The target is a DUF1566 domain-containing protein from Burkholderiales.

Target sequence: MTTITLESIKTEHNRLAEVIAAFEVQIKEKRLFSLPEAEIDLNDGEHYAGIIIGKDGASSHHLILLSGEAEEITWANAVEWAVKAGGELPTRREQALLYANLKEQFKPNWYWSCEQHAAHSDYAWCQYFDNGYQINSYKSAALRARAVRRLIIL

Starting minibinder: MKKEILEKLKKRFPKIDIEEAEEFAKENPSKLLKNFDEIIEFLGPEFMELPPEDQGLIFGAFYLDKKGED

This is the structural model for those sequences.
Amino acid sequence: MTTITLESIKTEHNRLAEVIAAFEVQIKEKRLFSLPEAEIDLNDGEHYAGIIIGKDGASSHHLILLSGEAEEITWANAVEWAVKAGGELPTRREQALLYANLKEQFKPNWYWSCEQHAAHSDYAWCQYFDNGYQINSYKSAALRARAVRRLIIL
Amino acid sequence: MKKEILEKLKKRFPKIDIEEAEEFAKENPSKLLKNFDEIIEFLGPEFMELPPEDQGLIFGAFYLDKKGED
């Protein structure tokens, strides 16, 4: 058993102080953004659209455009149709990403989003894929729809 | 609706019946969005900031004008 002396205590205290100081220099902040490597199986007719960055503590996700579309469908039926297709209607942010990366996979026409108007319950959001504008339409309108699926990024 | 936009609309469609255009929009929602490019050309991006009911009226006016040409 090693005899404890004041000098040995001072030596260890100084060593720890030096280690702490070195650590504080080391953690001078870098602003890093990291994405895990991923391989994503795409079914026939699916297209990879990119990543939606999560907000307010929500997870980010990969966005995948599913095959197939509905050509004349009301909003409520489009929501159900997308689930039956194996996915969901896209959000407005997802539609913006689809426009940016996969515009050629859409007709130059109006497509439903999953988002309802916050204040006017008869309206839901849709996007014009010719120019990317987003507007509210009566839910009773017969517009086009395509579905997406999401893979959470942990 | 902004007074300026309403005046522009009445000048473009001098025979417009505001109540008819509004009722048409509510009853024919699938037909309205066809004229979007023309509306943006006429009014510019300010159209996008209007309340949905004002947008519907404008859509209805453009559709009825074209229907009247038939």
């Amino acid at each position: 058993m090693t005899t404890i002396t004041l000098e040995s205590i001072k030596t260890e205290h100084n060593r720890l102080a030096e280690v702490i100081a070195a650590f504080e220099v080391q953690i001078k902040e870098k602003r890093l953004f990291s994405l895990p490597e991923a391989e994503i199986d795409l079914n026939d007719g699916e297209h990879y659209a990119g990543i939606i960055i999560g907000k307010d503590g929500a997870s980010s996700h990969h966005l995948i455009l599913l095959s197939g579309e509905a050509e004349e469908i009301t909003w409520a039926n489009a929501v159900e149709w997308a689930v039956k297709a194996g996915g969901e209607l896209p959000t407005r942010r997802e539609q913006a990403l689809l426009y940016a990366n996969l515009k050629e996979q859409f007709k130059p026409n109006w497509y439903w989003s999953c988002e309802q108007h916050a204040a006017h319950s008869d309206y839901a959001w849709c996007q014009y894929f010719d120019n990317g504008y987003q507007i509210n339409s009566y839910k009773s309108a017969a517009l086009r729809a395509r579905a997406v699926r999401r893979l959470i990024i942990l | 609706m902004k007074k300026e936009i309403l005046e522009k609309l009445k000048k473009r469609f001098p025979k417009i019946d505001i109540e008819e255009a509004e009722e048409f929009a509510k009853e024919n929602p699938s037909k309205l969005l066809k004229n979007f490019d023309e509306i943006i050309e006429f009014l510019g991006p300010e159209f996008m900031e209007l309340p949905p009911e004002d947008q519907g009226l404008i859509f209805g006016a453009f559709y009825l004008d074209k229907k009247g040409e038939d």

All structures and binding changes here are computed predictions, and none has been observed in an experiment.

The first design makes the binder mutations A25W, P29H, F36K and P52N, and ranks worse than the starting sequence, our initial reference. In the reference, Phe36 rests against the target's Trp110, Tyr128 and Tyr133, Pro29 against its Tyr138, and Pro52 against its Tyr123. Polar replacements may suit these aromatic surfaces poorly, but the mutant has no reliable docked structure to show what changes.

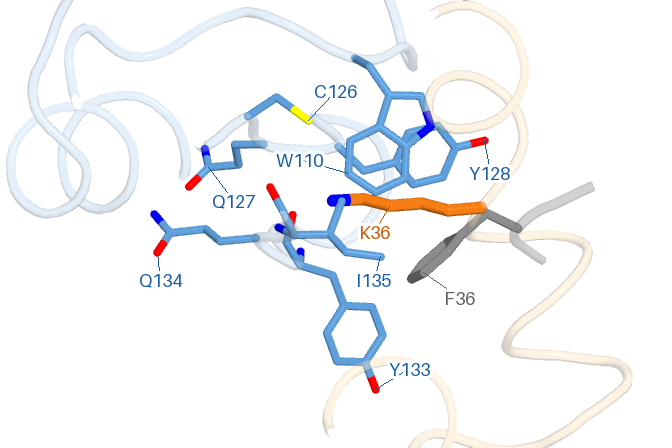
F36K laid onto the reference pose near target Trp110, Tyr128 and Tyr133, with the old side chain gray, the new one orange and target residues blue. The close-ups each come from a single predicted structure, whose polar contacts are dashed; the description keeps to bonds found in a majority of the models.

S30T, L33K and M48V together are predicted to improve binding. Like the serine before it, Thr30 hydrogen-bonds to the backbone of target Ala142, while Val48 keeps methionine's contacts with target Tyr133 and Ile135. Lys33 still touches target Trp110, though without the earlier backbone hydrogen bond, and trades the target's Leu143 for its Ile135 and Ser137. Lysine's long hydrocarbon stem can cover a ring while its charge stays in water. Packing also shifts elsewhere, so no single mutation can take the credit. This becomes the reference.

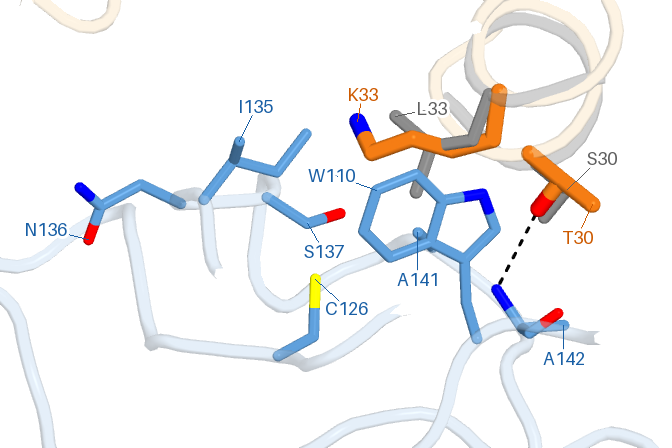
L33K and S30T beside target Trp110, Ile135, Ser137 and Ala142.

Combining P29E, T30S and E53M gives a design that is inferior by the score, with no dependable pose. Serine has already made the bond to target Ala142, and binder Glu53 only grazes the target. Suspicion therefore falls on losing Pro29, which both stiffens a binder loop and lies against target Tyr138 and Ala141.

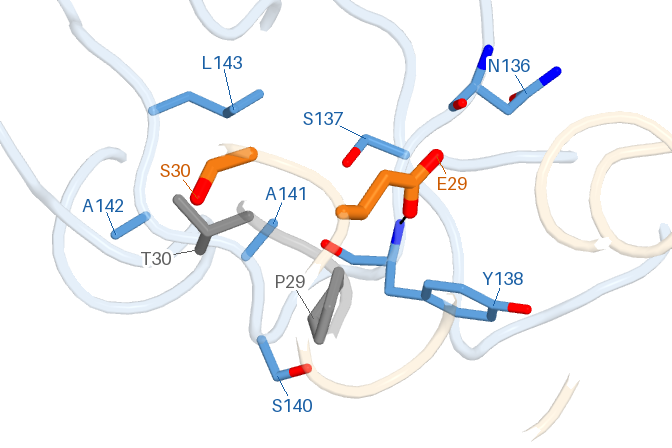
P29E and T30S near target Tyr138, Ala141 and Ala142.

With V48A, E53M and F59L, the binder ranks far worse. In the reference, Val48 and Phe59 both contact Ile135 on a target strand. Shrinking both could leave that hydrophobic side chain poorly covered, although the mutant's placement is too uncertain to confirm it.

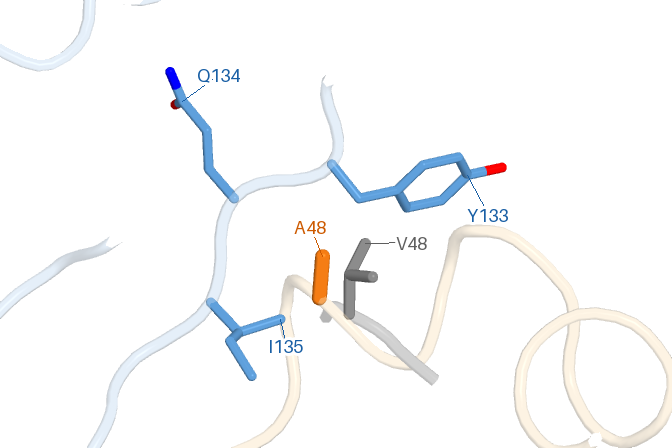
V48A next to target Tyr133 and Ile135.

The set K33E, F36H and P52V is predicted to impair binding severely, and no convincing complex emerges. The first two mutations put a shorter, acidic side chain and a more polar ring where the binder meets target Trp110, plausibly weakening the nonpolar packing. The third removes the proline that sits against target His117 and Tyr123.

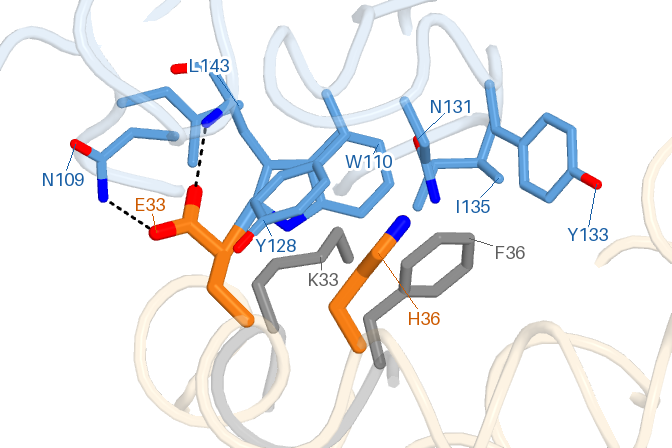
F36H and K33E near target Trp110, Tyr128 and Tyr133.

Next come D37P, I40M, P45E and E53D, which rank better and are carried forward. Binder Asp37 lay close to the like charge of target Asp130, whereas proline is neutral and nestles against target Tyr128. Met40 reaches target Tyr133, which isoleucine did not steadily touch. Glu45 keeps contact with that tyrosine and adds a hydrogen bond, and Asp53 turns a glancing contact with target Tyr123 into a hydrogen bond. The changes fit tyrosine's double nature, a ring to cover and a hydroxyl to pair with, though their separate contributions are unknown.

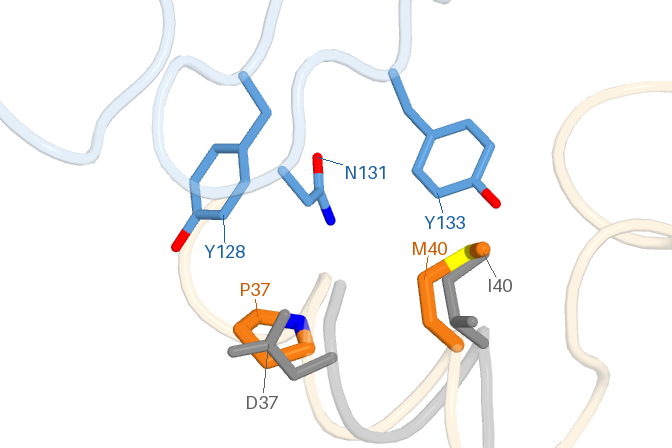
D37P and I40M beside target Tyr128, Asn131 and Tyr133.

The lone mutation I18F is superior by the score and joins the reference. Neither residue makes lasting contact with the target, so the interface offers no explanation. The larger ring might pack better within the binder itself.

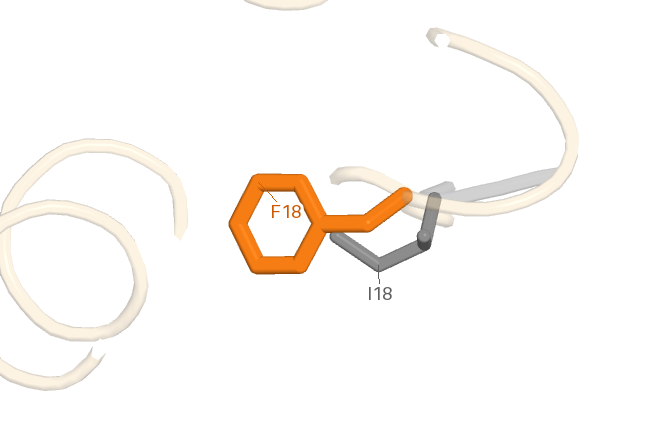
I18F, with no target residue close enough to draw.

A design carrying K33R, F36W and M40R ranks much worse and cannot be docked with confidence. The reference residues fit around target Trp110, Tyr128 and Tyr133, with Lys33 now making the backbone hydrogen bond to Trp110. Every replacement is bulkier, and Arg40 brings charge to a nonpolar contact, so crowding or a poorly accommodated charge could be responsible.

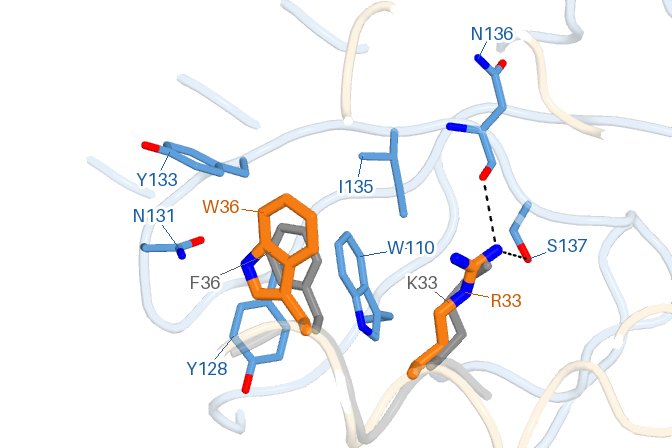
K33R and F36W near target Trp110, Tyr128 and Tyr133.

A25R, K26R, E45T and F59L are predicted to impair binding greatly. Arg25 gains hydrogen bonds to target Tyr123 and Tyr138, but Arg26 only brushes Tyr138, where lysine had packed. Thr45 loses the hydrogen bond to target Tyr133, and Leu59 no longer holds onto target Ile135. The new polar contacts apparently cannot make up for these losses.

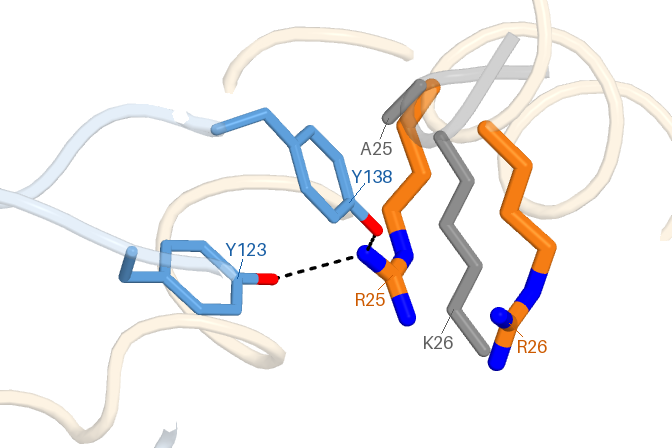
A25R and K26R beside target Tyr123 and Tyr138.

The pair E22K and F24E is far superior by the score and becomes the reference. Both lie in the binder's second helix, without steady target contact before or after. Binder Lys33 gains a hydrogen bond to target Ser137, but that alone hardly explains so large a change. The new charges may favor the binder's fold or orientation.

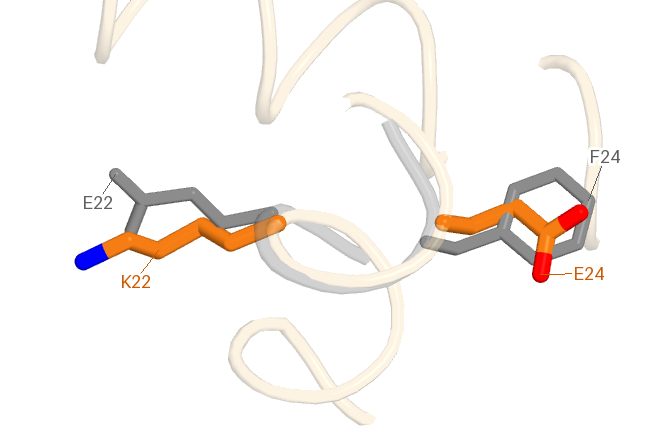
E22K and F24E, with no target residue in drawing range.

Adding E4S, K31E and G56A is predicted to improve binding, and all three are kept. Binder positions 4 and 31 stay off the interface. Ala56 lightly touches target Tyr123 and Tyr138, and binder Pro52 picks up a contact with target His117. Alanine favors a helix more than glycine does, so it may steady the helix that carries Pro52.

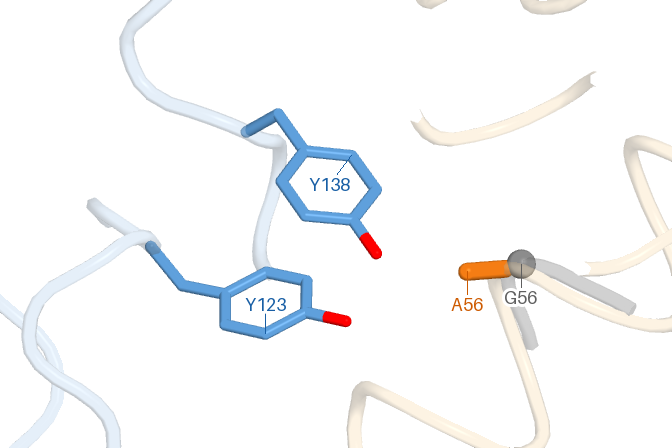
G56A near target Tyr123 and Tyr138.

T30N, K33R, E45R and A56Q yield a much inferior design by the score. Asn30 preserves the bond to target Ala142, and Gln56 packs more fully on target Tyr123 and Tyr138. However, Arg33 loses the backbone hydrogen bond to target Trp110, Arg45 lets go of target Tyr133, and binder Pro52 slips off target His120. These losses seem to outweigh the added packing.

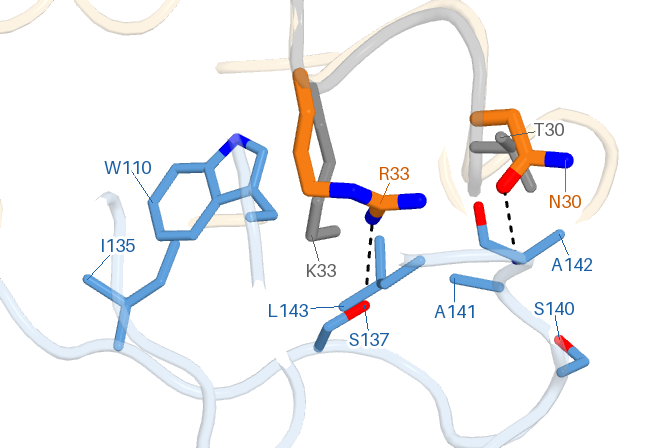
K33R and T30N near target Trp110, Ser137 and Ala142.

When T30V, Q55I and A56T are introduced, the design ranks far worse, with no trustworthy pose. Valine has threonine's shape but lacks a hydroxyl to offer the backbone of target Ala142. The other mutations put β-branched residues into a binder helix, where Gln55 touches target Ile135 and Ala56 skims the target's tyrosines, and they may fit awkwardly there.

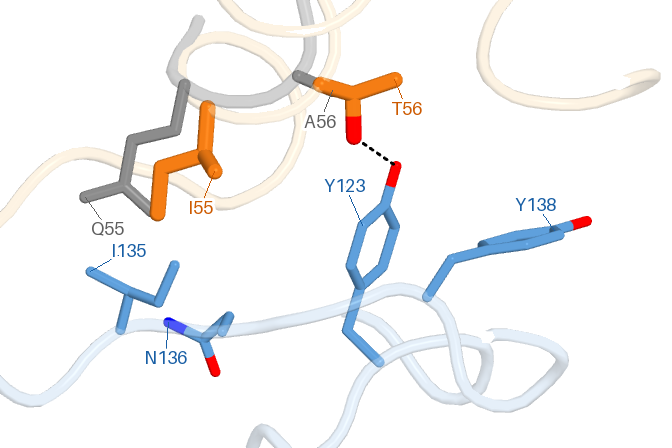
Q55I and A56T near target Tyr123, Ile135 and Tyr138.

E7K, E49D and P51E leave predicted binding essentially unchanged, and the reference stays. None of these binder positions steadily touches the target with either residue, which is consistent with their tolerating new charges.

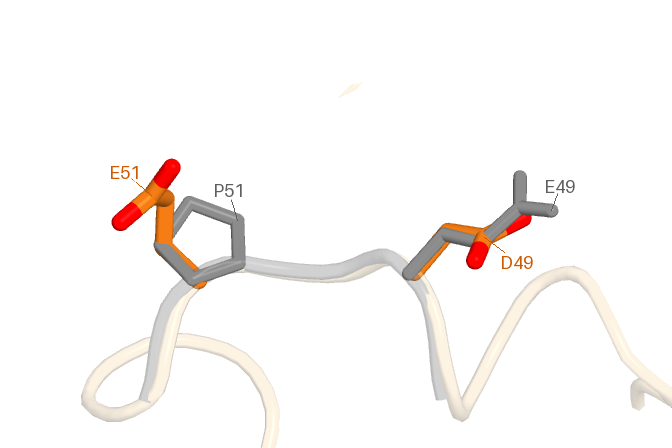
P51E and E49D, with no target residue near enough to show.

The design with N35L and E49D ranks about level with the reference and is not adopted. Both binder positions remain out of contact. Binder Lys33 loses its hydrogen bond to target Ser137, which suggests that this bond matters little by itself.

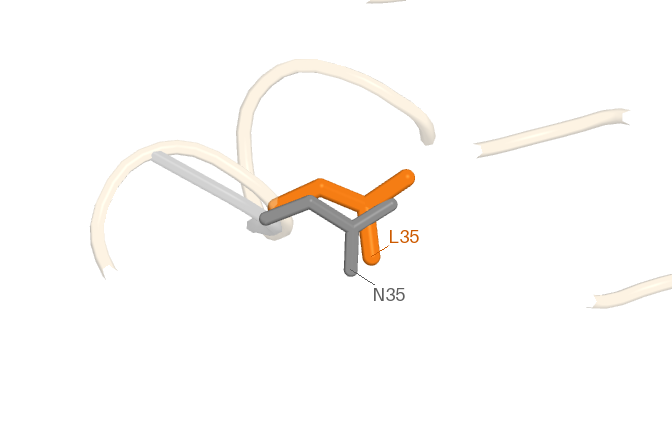
N35L, with no target residue within drawing distance.

P29Y, E45N and F59L are predicted to impair binding sharply. Tyr29 keeps proline's contacts with target Tyr138 and Ala141 and adds a hydrogen bond to the backbone of target Asn136. Asn45 still bonds to target Tyr133 but no longer packs against it, binder Lys33 loses its bond to target Ser137, and Leu59 again falls away from target Ile135. Every design containing F59L ranks far worse, which points to a need for the phenylalanine, although that mutation never appears alone.

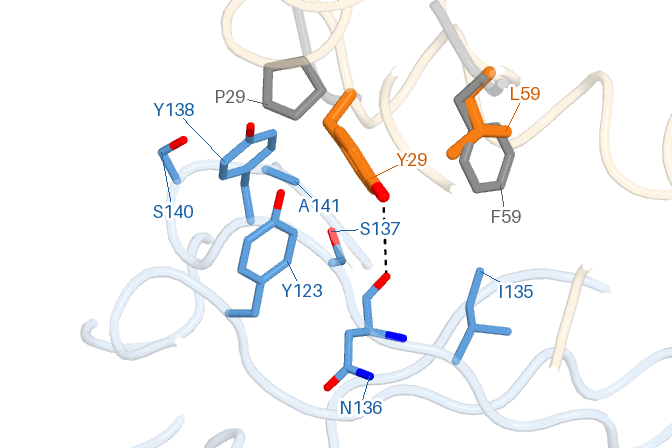
P29Y and F59L near target Ile135, Asn136 and Tyr138.

The best design overall is the reference reached with E4S, K31E and G56A. It ranks far better than the start and has a confidently predicted interface.

Final sequence: MKKSILEKLKKRFPKIDFEEAKEEAKENPTELKKNFPEIMEFLGEEFVELPPDDQALIFGAFYLDKKGED

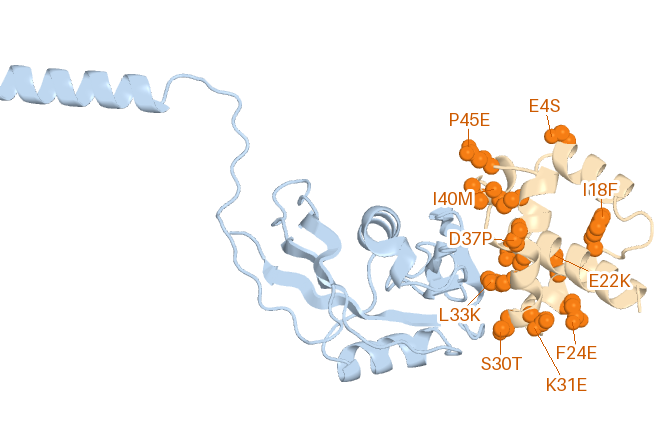
The whole final complex, with the target pale blue, the binder pale orange and side chains that differ from the start as orange spheres.

For this target, the predictions favor close nonpolar packing on the aromatic and hydrophobic residues of its strands. Binder Phe36 covers target Trp110, Tyr128 and Tyr133, helped by Pro37 and Met40, while binder Val48, Gln55 and Phe59 surround target Ile135. Compact prolines suit binder positions 29 and 52, against target Tyr138 and Tyr123 respectively. Long lysines suit position 26, on target Tyr138, and position 33, on target Trp110.

Hydrogen bonds complete the modelled fit, with a small hydroxyl side chain at binder position 30 for the backbone of target Ala142, and acids at 45 and 53 for target Tyr133 and Tyr123. Away from the interface, the predictions favor binder Phe18 and the Lys22 and Glu24 pair.

The patterns to avoid, inferred mostly from combined mutations, are replacing binder Phe36 or Pro29, shrinking Phe59, putting arginine at 33, going beyond alanine at 56, and placing an acid at 37 near target Asp130. An extra hydrogen bond does not appear to repay the loss of established packing.